Engineer: The target is 6-carboxy-5,6,7,8-tetrahydropterin synthase from a Deltaproteobacteria bacterium, and the binder is a nanobody.
Target sequence: MFRVTQELRLCYGHRLLGHPGKCARLHGHNARVFLVLRAASVDAKGMVIDFDVLEQRARRYLDEALDHRMLLQQGDPACAALAGIGETFVALEVPPTAENLAKLIFEQLLRAGLPLAEVRLEEQPGSTASYGSP
Starting nanobody sequence: QVQLQESGGGLVQPGGSLTLSCAASGYTFGIAKMGWFRQAPGKENEGVAAIGIVFGGTTYADSVKGRFTISRDNAKDTVYLRMNSLKPEDTAIYYCASKLGLIYPSDEYDYWGQGTQVTVSS

Backbone model:
Amino acid sequence: MFRVTQELRLCYGHRLLGHPGKCARLHGHNARVFLVLRAASVDAKGMVIDFDVLEQRARRYLDEALDHRMLLQQGDPACAALAGIGETFVALEVPPTAENLAKLIFEQLLRAGLPLAEVRLEEQPGSTASYGSP
Amino acid sequence: QVQLQESGGGLVQPGGSLTLSCAASGYTFGIAKMGWFRQAPGKENEGVAAIGIVFGGTTYADSVKGRFTISRDNAKDTVYLRMNSLKPEDTAIYYCASKLGLIYPSDEYDYWGQGTQVTVSS
């Protein structure tokens, strides 16, 4: 199996509502997103995918949906507070954990026609959550 | 940049069933939520059902709970509204709508279909 990986940067803020530790406070990450593809064969040019196409489509989604945004769970009181000062935010139906963000990115980019095997999200050096096909 | 096309509307007797479909095209990978709205003559547009595209959470208006089911087929970029036990009060133009990302506080959906008529009468 051929395997290719593309890294992209993602900057976001969040909190985990009800967490007993530090993650309950609003905080942010300069995260790394790794897009992994697997293929049994390559195309006529010897590629699994053109890295420029992969990066362009992924960058567009990340920039429009997540990058430089506050990611909160629906019903988090911070949502009303941010609205009250004229700020926008993302509200997810699930906690905005690295695991759920990896799933969100994977599913949306798969729908973009990127045949991803996996998304890995590294919120800080050494801490990575992954989602993908079995 | 997203186009939504509804289908499946029509005339049905009270107690009957219909399934509406909404196919999305264009920049569909940015769609995070899709929903169905309806507008009866002389009434305000009301939300009927919504579904999160990735995590699958559903919401329903109280007037349709237990009778309507929203579902999705992400491979086809399509959502469905299965409407059972239809009543004359369900008569309306049904609109499909999509929201790119989940950016708030705006509750507005970003793209709308042209609508499909559902008429429930004897």
Every structure and binding effect discussed here is a computed prediction; nothing has been measured. The first variant is G57R, in CDR2. What does it do?

Analyst: Predicted binding is unchanged, so the starting sequence remains the working design. Numbering simply runs along each chain. G57 has no side chain to offer, but its backbone hydrogen-bonds to target E93. R57 keeps that bond, lies against E93 and adds a side-chain hydrogen bond to target Q74. Meanwhile, the backbones of T28 and I31 lose hydrogen bonds to target R111, and Y27 loses its packing against target E64. These losses may offset the gains.

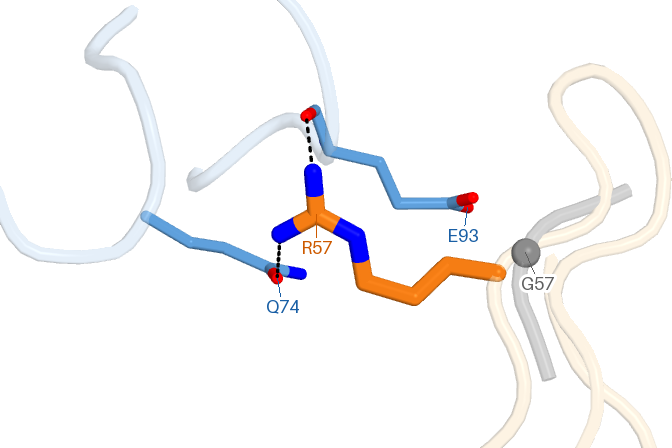
Close-up of G57R beside target residues Q74 and E93, with the old side chain in gray, the new one in orange and the target's residues in blue. These views use one predicted model apiece and draw its polar contacts as dashes; only those that persist from model to model count as bonds in the text.

Engineer: Next is G52Y, also in CDR2. How does it compare with the working design?

Analyst: It is predicted to be tolerated, with no real gain or loss, and it is not carried forward. G52 makes only marginal contact with target E93. Y52 rests against E93 and hydrogen-bonds to target Q74. Elsewhere, the backbone of G56 gives up its hydrogen bond to E93, and P105 moves off target F89. Again, new contacts probably come at the expense of old ones.

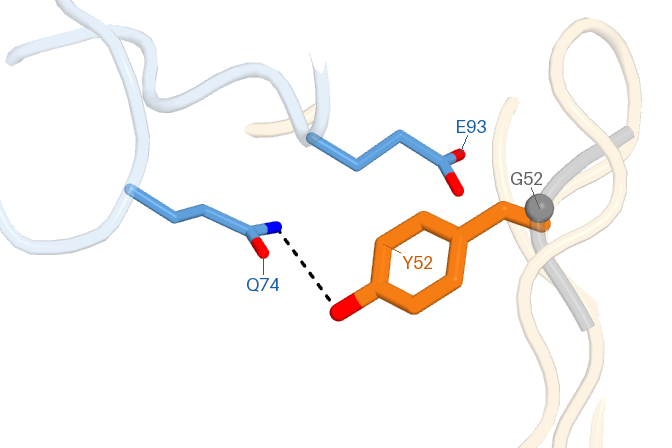
Close-up of G52Y beside target residues Q74 and E93.

Engineer: Now CDR1, with F29L. Does the change of side chain matter?

Analyst: Not noticeably: the variant is expected to bind about as well as the working design, which stays as it is. F29 sits against target Y61, R111 and A112. L29 still touches Y61 and A112 but no longer reaches R111. Y27 also loses its hydrogen bond and packing to E64, and N74 loses contact with R111. Leucine is still greasy enough to cover Y61 and A112, which may be why the swap is tolerated.

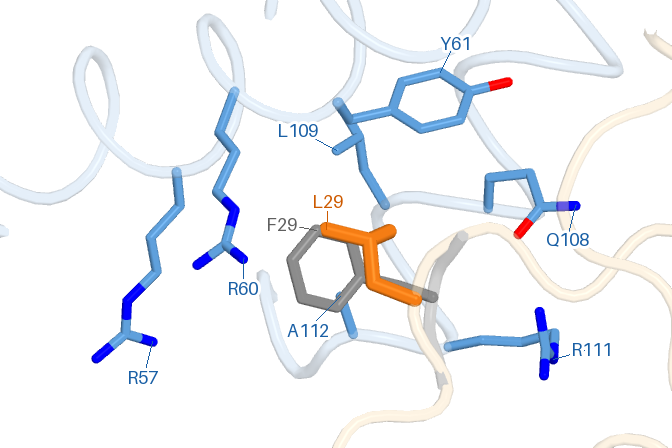
Close-up of F29L near target residues Y61, R111 and A112.

Engineer: The next mutation is in CDR3: L102W. What is the effect?

Analyst: It is a poorer predicted binder, so L102 stays. L102 pairs backbone to backbone with target A91 and places its side chain on A91 and L92. W102 keeps the backbone pairing and the L92 contact, and spreads onto target L104 and Q108. Y104 gains a hydrogen bond to Q74, while Y27 loses its contacts with R60 and E64. More contacts at position 102 don't help here, perhaps because tryptophan is too bulky for the space leucine fills.

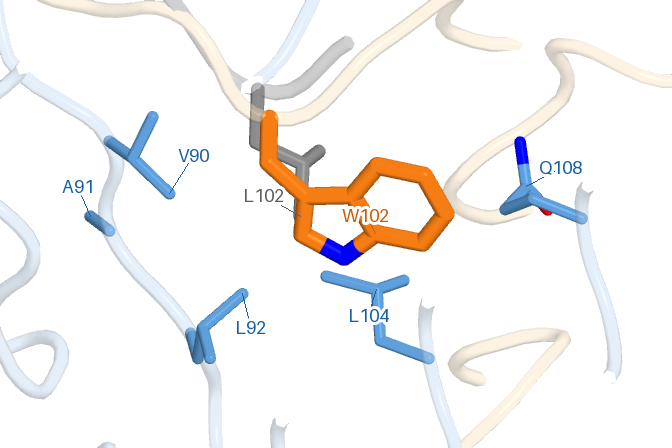
Close-up of L102W near target residues A91, L92, L104 and Q108.

Engineer: Two positions along CDR3, the variant is Y104P. How does it fare?

Analyst: Predicted binding is reduced, and Y104 is kept. Y104 hydrogen-bonds backbone to backbone with target F89, and its ring lies over F89 and A91. P104 still touches both residues but loses the backbone bond. A likely reason is that proline is poorly suited to backbone hydrogen bonding. Y27 also exchanges its contacts with E64 for a hydrogen bond to R60.

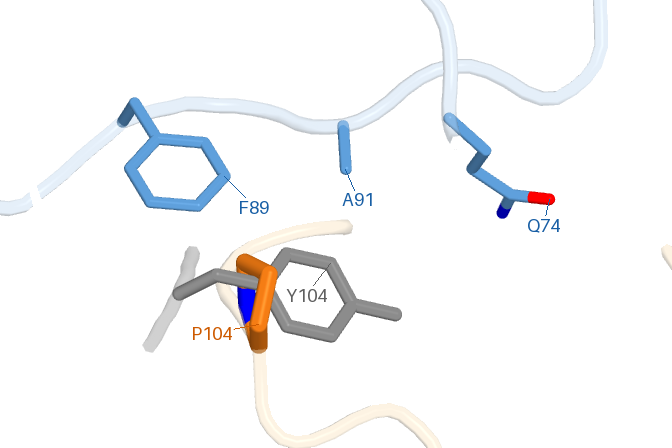
Close-up of Y104P beside target residues Q74, F89 and A91.

Engineer: Back in CDR1, the mutation is F29Y. What changes?

Analyst: This one is predicted to be advantageous, and F29Y enters the working design. Y29 keeps the contacts F29 had with target Y61, R111 and A112, and the backbone at this position gains a hydrogen bond to target Q108. L102 loses its side-chain contact with A91. The inference is that a ring with a polar hydroxyl suits this mixed greasy and charged patch better than a purely greasy ring.

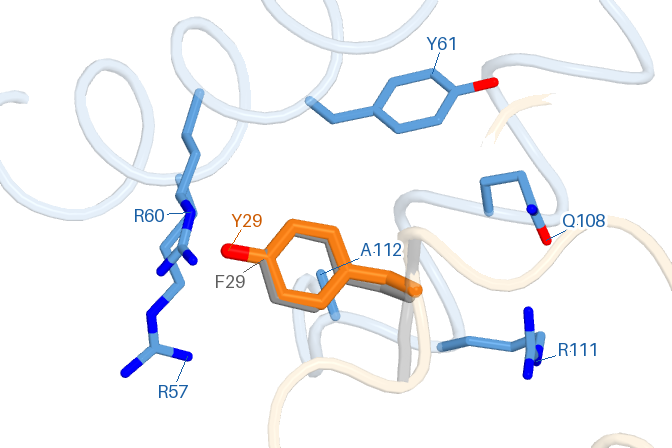
Close-up of F29Y near target residues Y61, Q108, R111 and A112.

Engineer: With Y29 in place, the next variant is F55I, in CDR2. What is the prediction?

Analyst: It is expected to be a much weaker binder, so F55 remains. In the working design, F55 nestles among target E93, V94, N100, K103 and L104. With isoleucine there, the modelling gives no dependable placement, so no new contacts can be trusted. Isoleucine is greasy too, but it is smaller and has no aromatic ring, which may leave this site poorly filled.

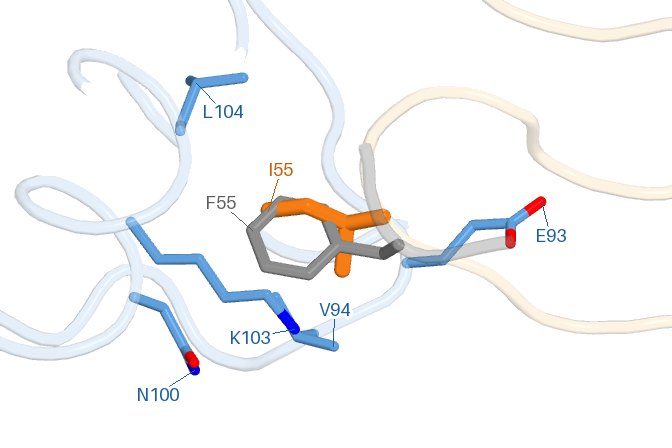
Close-up of F55I near target residues E93, V94, N100, K103 and L104.

Engineer: Next come two mutations together, I31V/G57Y, in CDR1 and CDR2. Where do they leave us?

Analyst: The pair makes a better predicted binder, and both mutations are carried forward. The backbone of I31 hydrogen-bonds to target Q108 and R111; V31 makes little contact with Q108. Y57 keeps the backbone bond to E93 and lays its side chain on E93 and V94, where glycine had nothing to offer. Y29 now packs against E64 and hydrogen-bonds to it, and G30 pairs with Q108 through its backbone. Y27 and T28 lose some contacts. The new aromatic surface at 57 may help, but the two mutations were not separated.

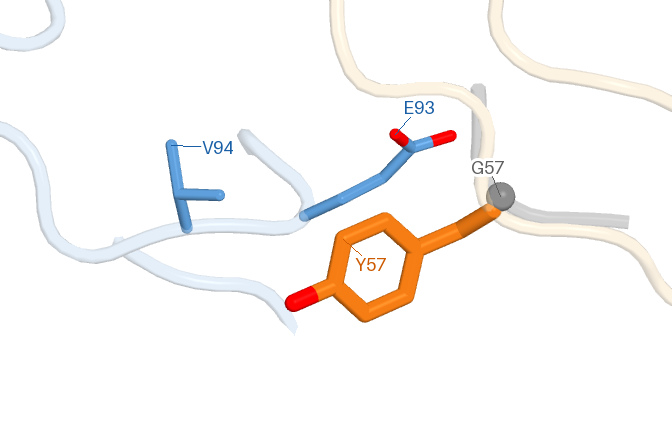
Close-up of G57Y beside target residues E93 and V94.

Engineer: The following variant is also a double, G30L/Y104S. How does it compare?

Analyst: It is a poorer predicted binder, and neither mutation is kept. G30 makes backbone hydrogen bonds to target Q108; L30 loses them and only grazes that residue. S104 keeps the backbone pairing with F89 but no longer reaches A91. L102 picks up V90 and L104, while Y29 loses its packing on E64. Serine's small side chain covers less than tyrosine's, a plausible contribution, though the shares of the two mutations can't be told apart.

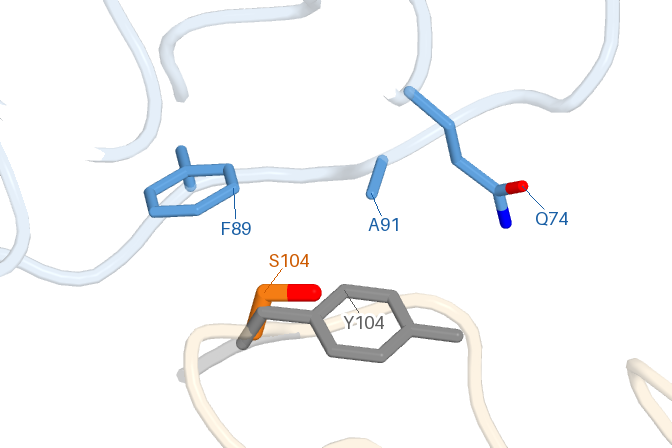
Close-up of Y104S beside target residues Q74, F89 and A91.

Engineer: Now G52D/Y57F, both in CDR2. What happens?

Analyst: Predicted binding is greatly reduced, so the working design is unchanged. D52 comes up against target E93, where glycine was barely in contact. F57 still touches E93 but loses V94 and the backbone hydrogen bond. In addition, the binder's own R72 now sits near target R111, like charge facing like charge. Placing a negative aspartate by a negative glutamate is probably unfavorable too, but the pair leaves each mutation's share open.

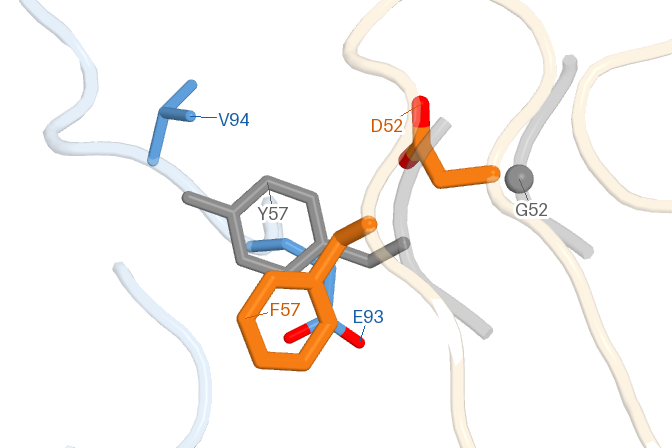
Close-up of G52D and Y57F beside target residues E93 and V94.

Engineer: Another pair, F55L/L102W, spans CDR2 and CDR3. Does it hold up?

Analyst: It does not: the variant is predicted to be a far weaker binder, and both original residues stay. F55 was lying against target V94, N100, K103 and L104, and L102 was paired with A91 through its backbone. Neither replacement is placed with any confidence, so their contacts can't be read. L55, like the earlier I55, lacks an aromatic ring, which may matter here, and W102 already lowered predicted binding by itself.

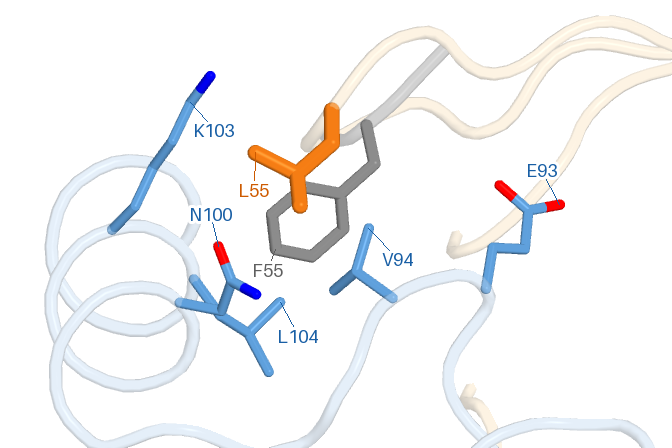
Close-up of F55L near target residues V94, N100, K103 and L104.

Engineer: Next is Y57S/I103N, in CDR2 and CDR3. What is the outcome?

Analyst: It is predicted to be damaging, and neither mutation is adopted. S57 keeps the backbone bond to E93 and adds a side-chain one, but loses V94. I103 had been covering target R69 and T88; N103 instead hydrogen-bonds to R69 and to the backbone of E64. P105 also loses A83 and T88. The new hydrogen bonds apparently don't repay the lost packing, though which mutation costs more is unknown.

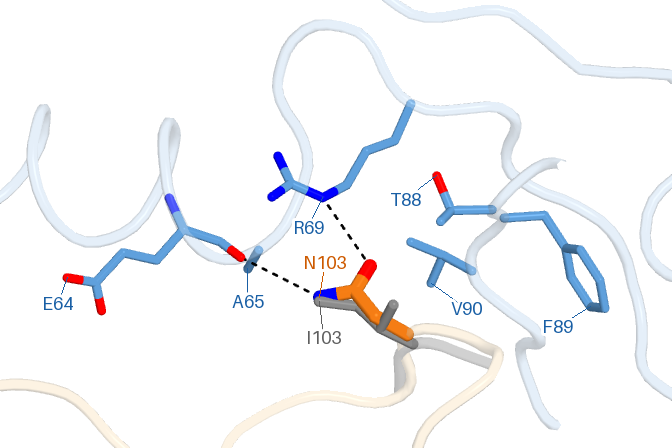
Close-up of I103N near target residues E64, R69 and T88.

Engineer: Position 104 again, this time Y104L alone. How does leucine do?

Analyst: It is expected to be a far weaker binder, so Y104 stays. Yet L104 keeps the backbone pairing with target F89 and still touches F89 and A91. V31 gains a backbone bond to Q108 and I53 meets R111, while P105 loses A83. Leucine lacks tyrosine's ring and hydroxyl, but the contacts alone don't account for so large a drop.

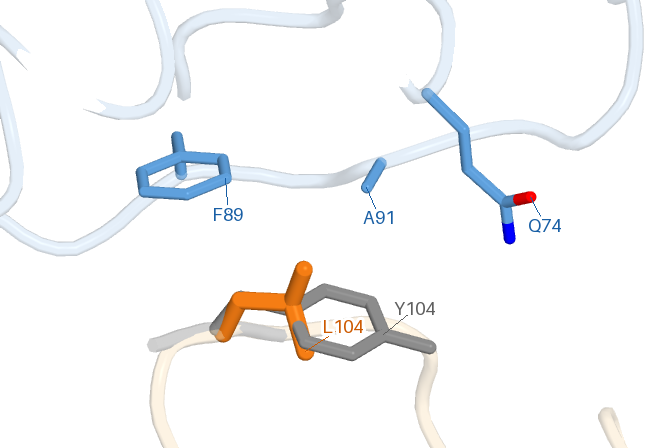
Close-up of Y104L beside target residues Q74, F89 and A91.

Engineer: And Y104F, which keeps the ring?

Analyst: Predicted binding again falls a long way, and the mutation is dropped. F104 has the same listed contacts with F89 and A91 as Y104. What it lacks is the hydroxyl, which may therefore matter, although no hydrogen bond is modelled for it. G30 also loses its backbone bonds to Q108. The contacts explain this result only in part.

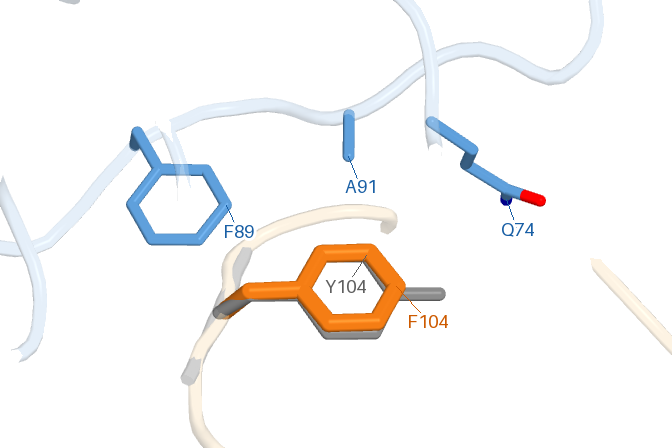
Close-up of Y104F beside target residues Q74, F89 and A91.

Engineer: Still in CDR3, the next mutation is G101L. What does it do?

Analyst: The variant is a better predicted binder, and L101 joins the working design. G101 has no steady contact with the target. L101 covers target E64 and A65, and V31 gains a backbone hydrogen bond to Q108. The simplest inference is that a greasy side chain now fills space beside A65 that glycine left empty.

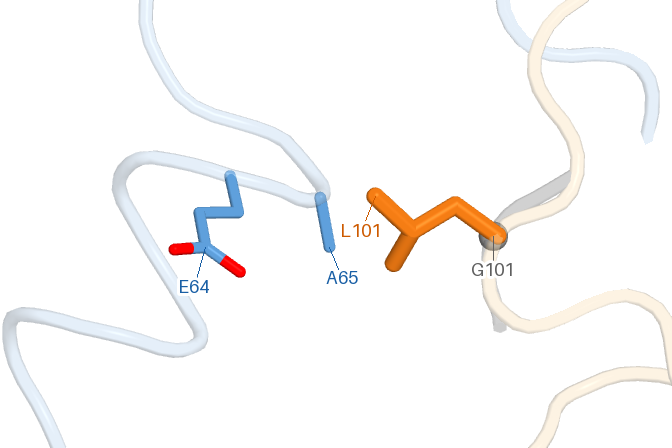
Close-up of G101L beside target residues E64 and A65.

Engineer: Then Y29V/Y57H, in CDR1 and CDR2. Better or worse?

Analyst: Worse: it is a weaker predicted binder, and both tyrosines stay. V29 still touches target Y61 but loses the packing and hydrogen bond to E64. H57 keeps E93 but not V94. T28, G30 and G52 each lose a contact as well. Valine is smaller and cannot replace tyrosine's polar contact, a likely part of the cost, but the pair was not split.

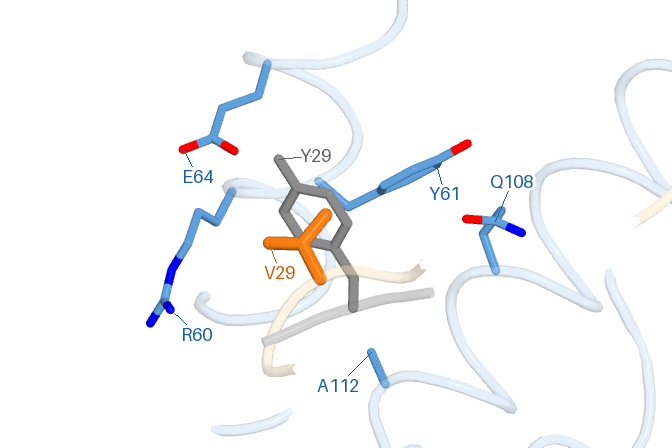
Close-up of Y29V near target residues Y61 and E64.

Engineer: So which design finishes best?

Analyst: The one carrying F29Y, I31V, G57Y and G101L, with a large predicted improvement over the start.
Final nanobody sequence: QVQLQESGGGLVQPGGSLTLSCAASGYTYGVAKMGWFRQAPGKENEGVAAIGIVFGYTTYADSVKGRFTISRDNAKDTVYLRMNSLKPEDTAIYYCASKLLLIYPSDEYDYWGQGTQVTVSS

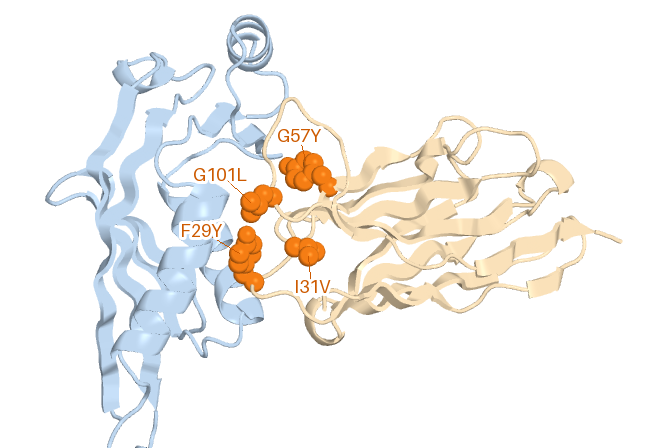
The whole final complex, with the target in pale blue, the binder in pale orange and the side chains that differ from the start as orange spheres.

Engineer: What does this target want from a binder?

Analyst: The predictions favor an aromatic, greasy anchor at 55, set among V94, N100, K103 and L104; isoleucine fails there, and leucine fails in a pair. They favor tyrosine at 104, since proline, leucine and phenylalanine all do worse alone, though the contacts don't fully say why.

At 29, tyrosine is preferred, leucine merely matches phenylalanine, and valine appears only in a losing pair. At 57, tyrosine across E93 and V94 looks best, but every test except arginine, which was neutral, came with a second mutation. Leucine suits 101, beside A65, and leucine is better than tryptophan at 102. Isoleucine at 103 and glycine at 30 look worth keeping, on evidence from pairs only.

What to avoid is extra negative charge near E93, as the aspartate pair suggests, and trading well-packed side chains for small polar ones. New contacts alone are no guarantee: several variants gained them without any predicted benefit.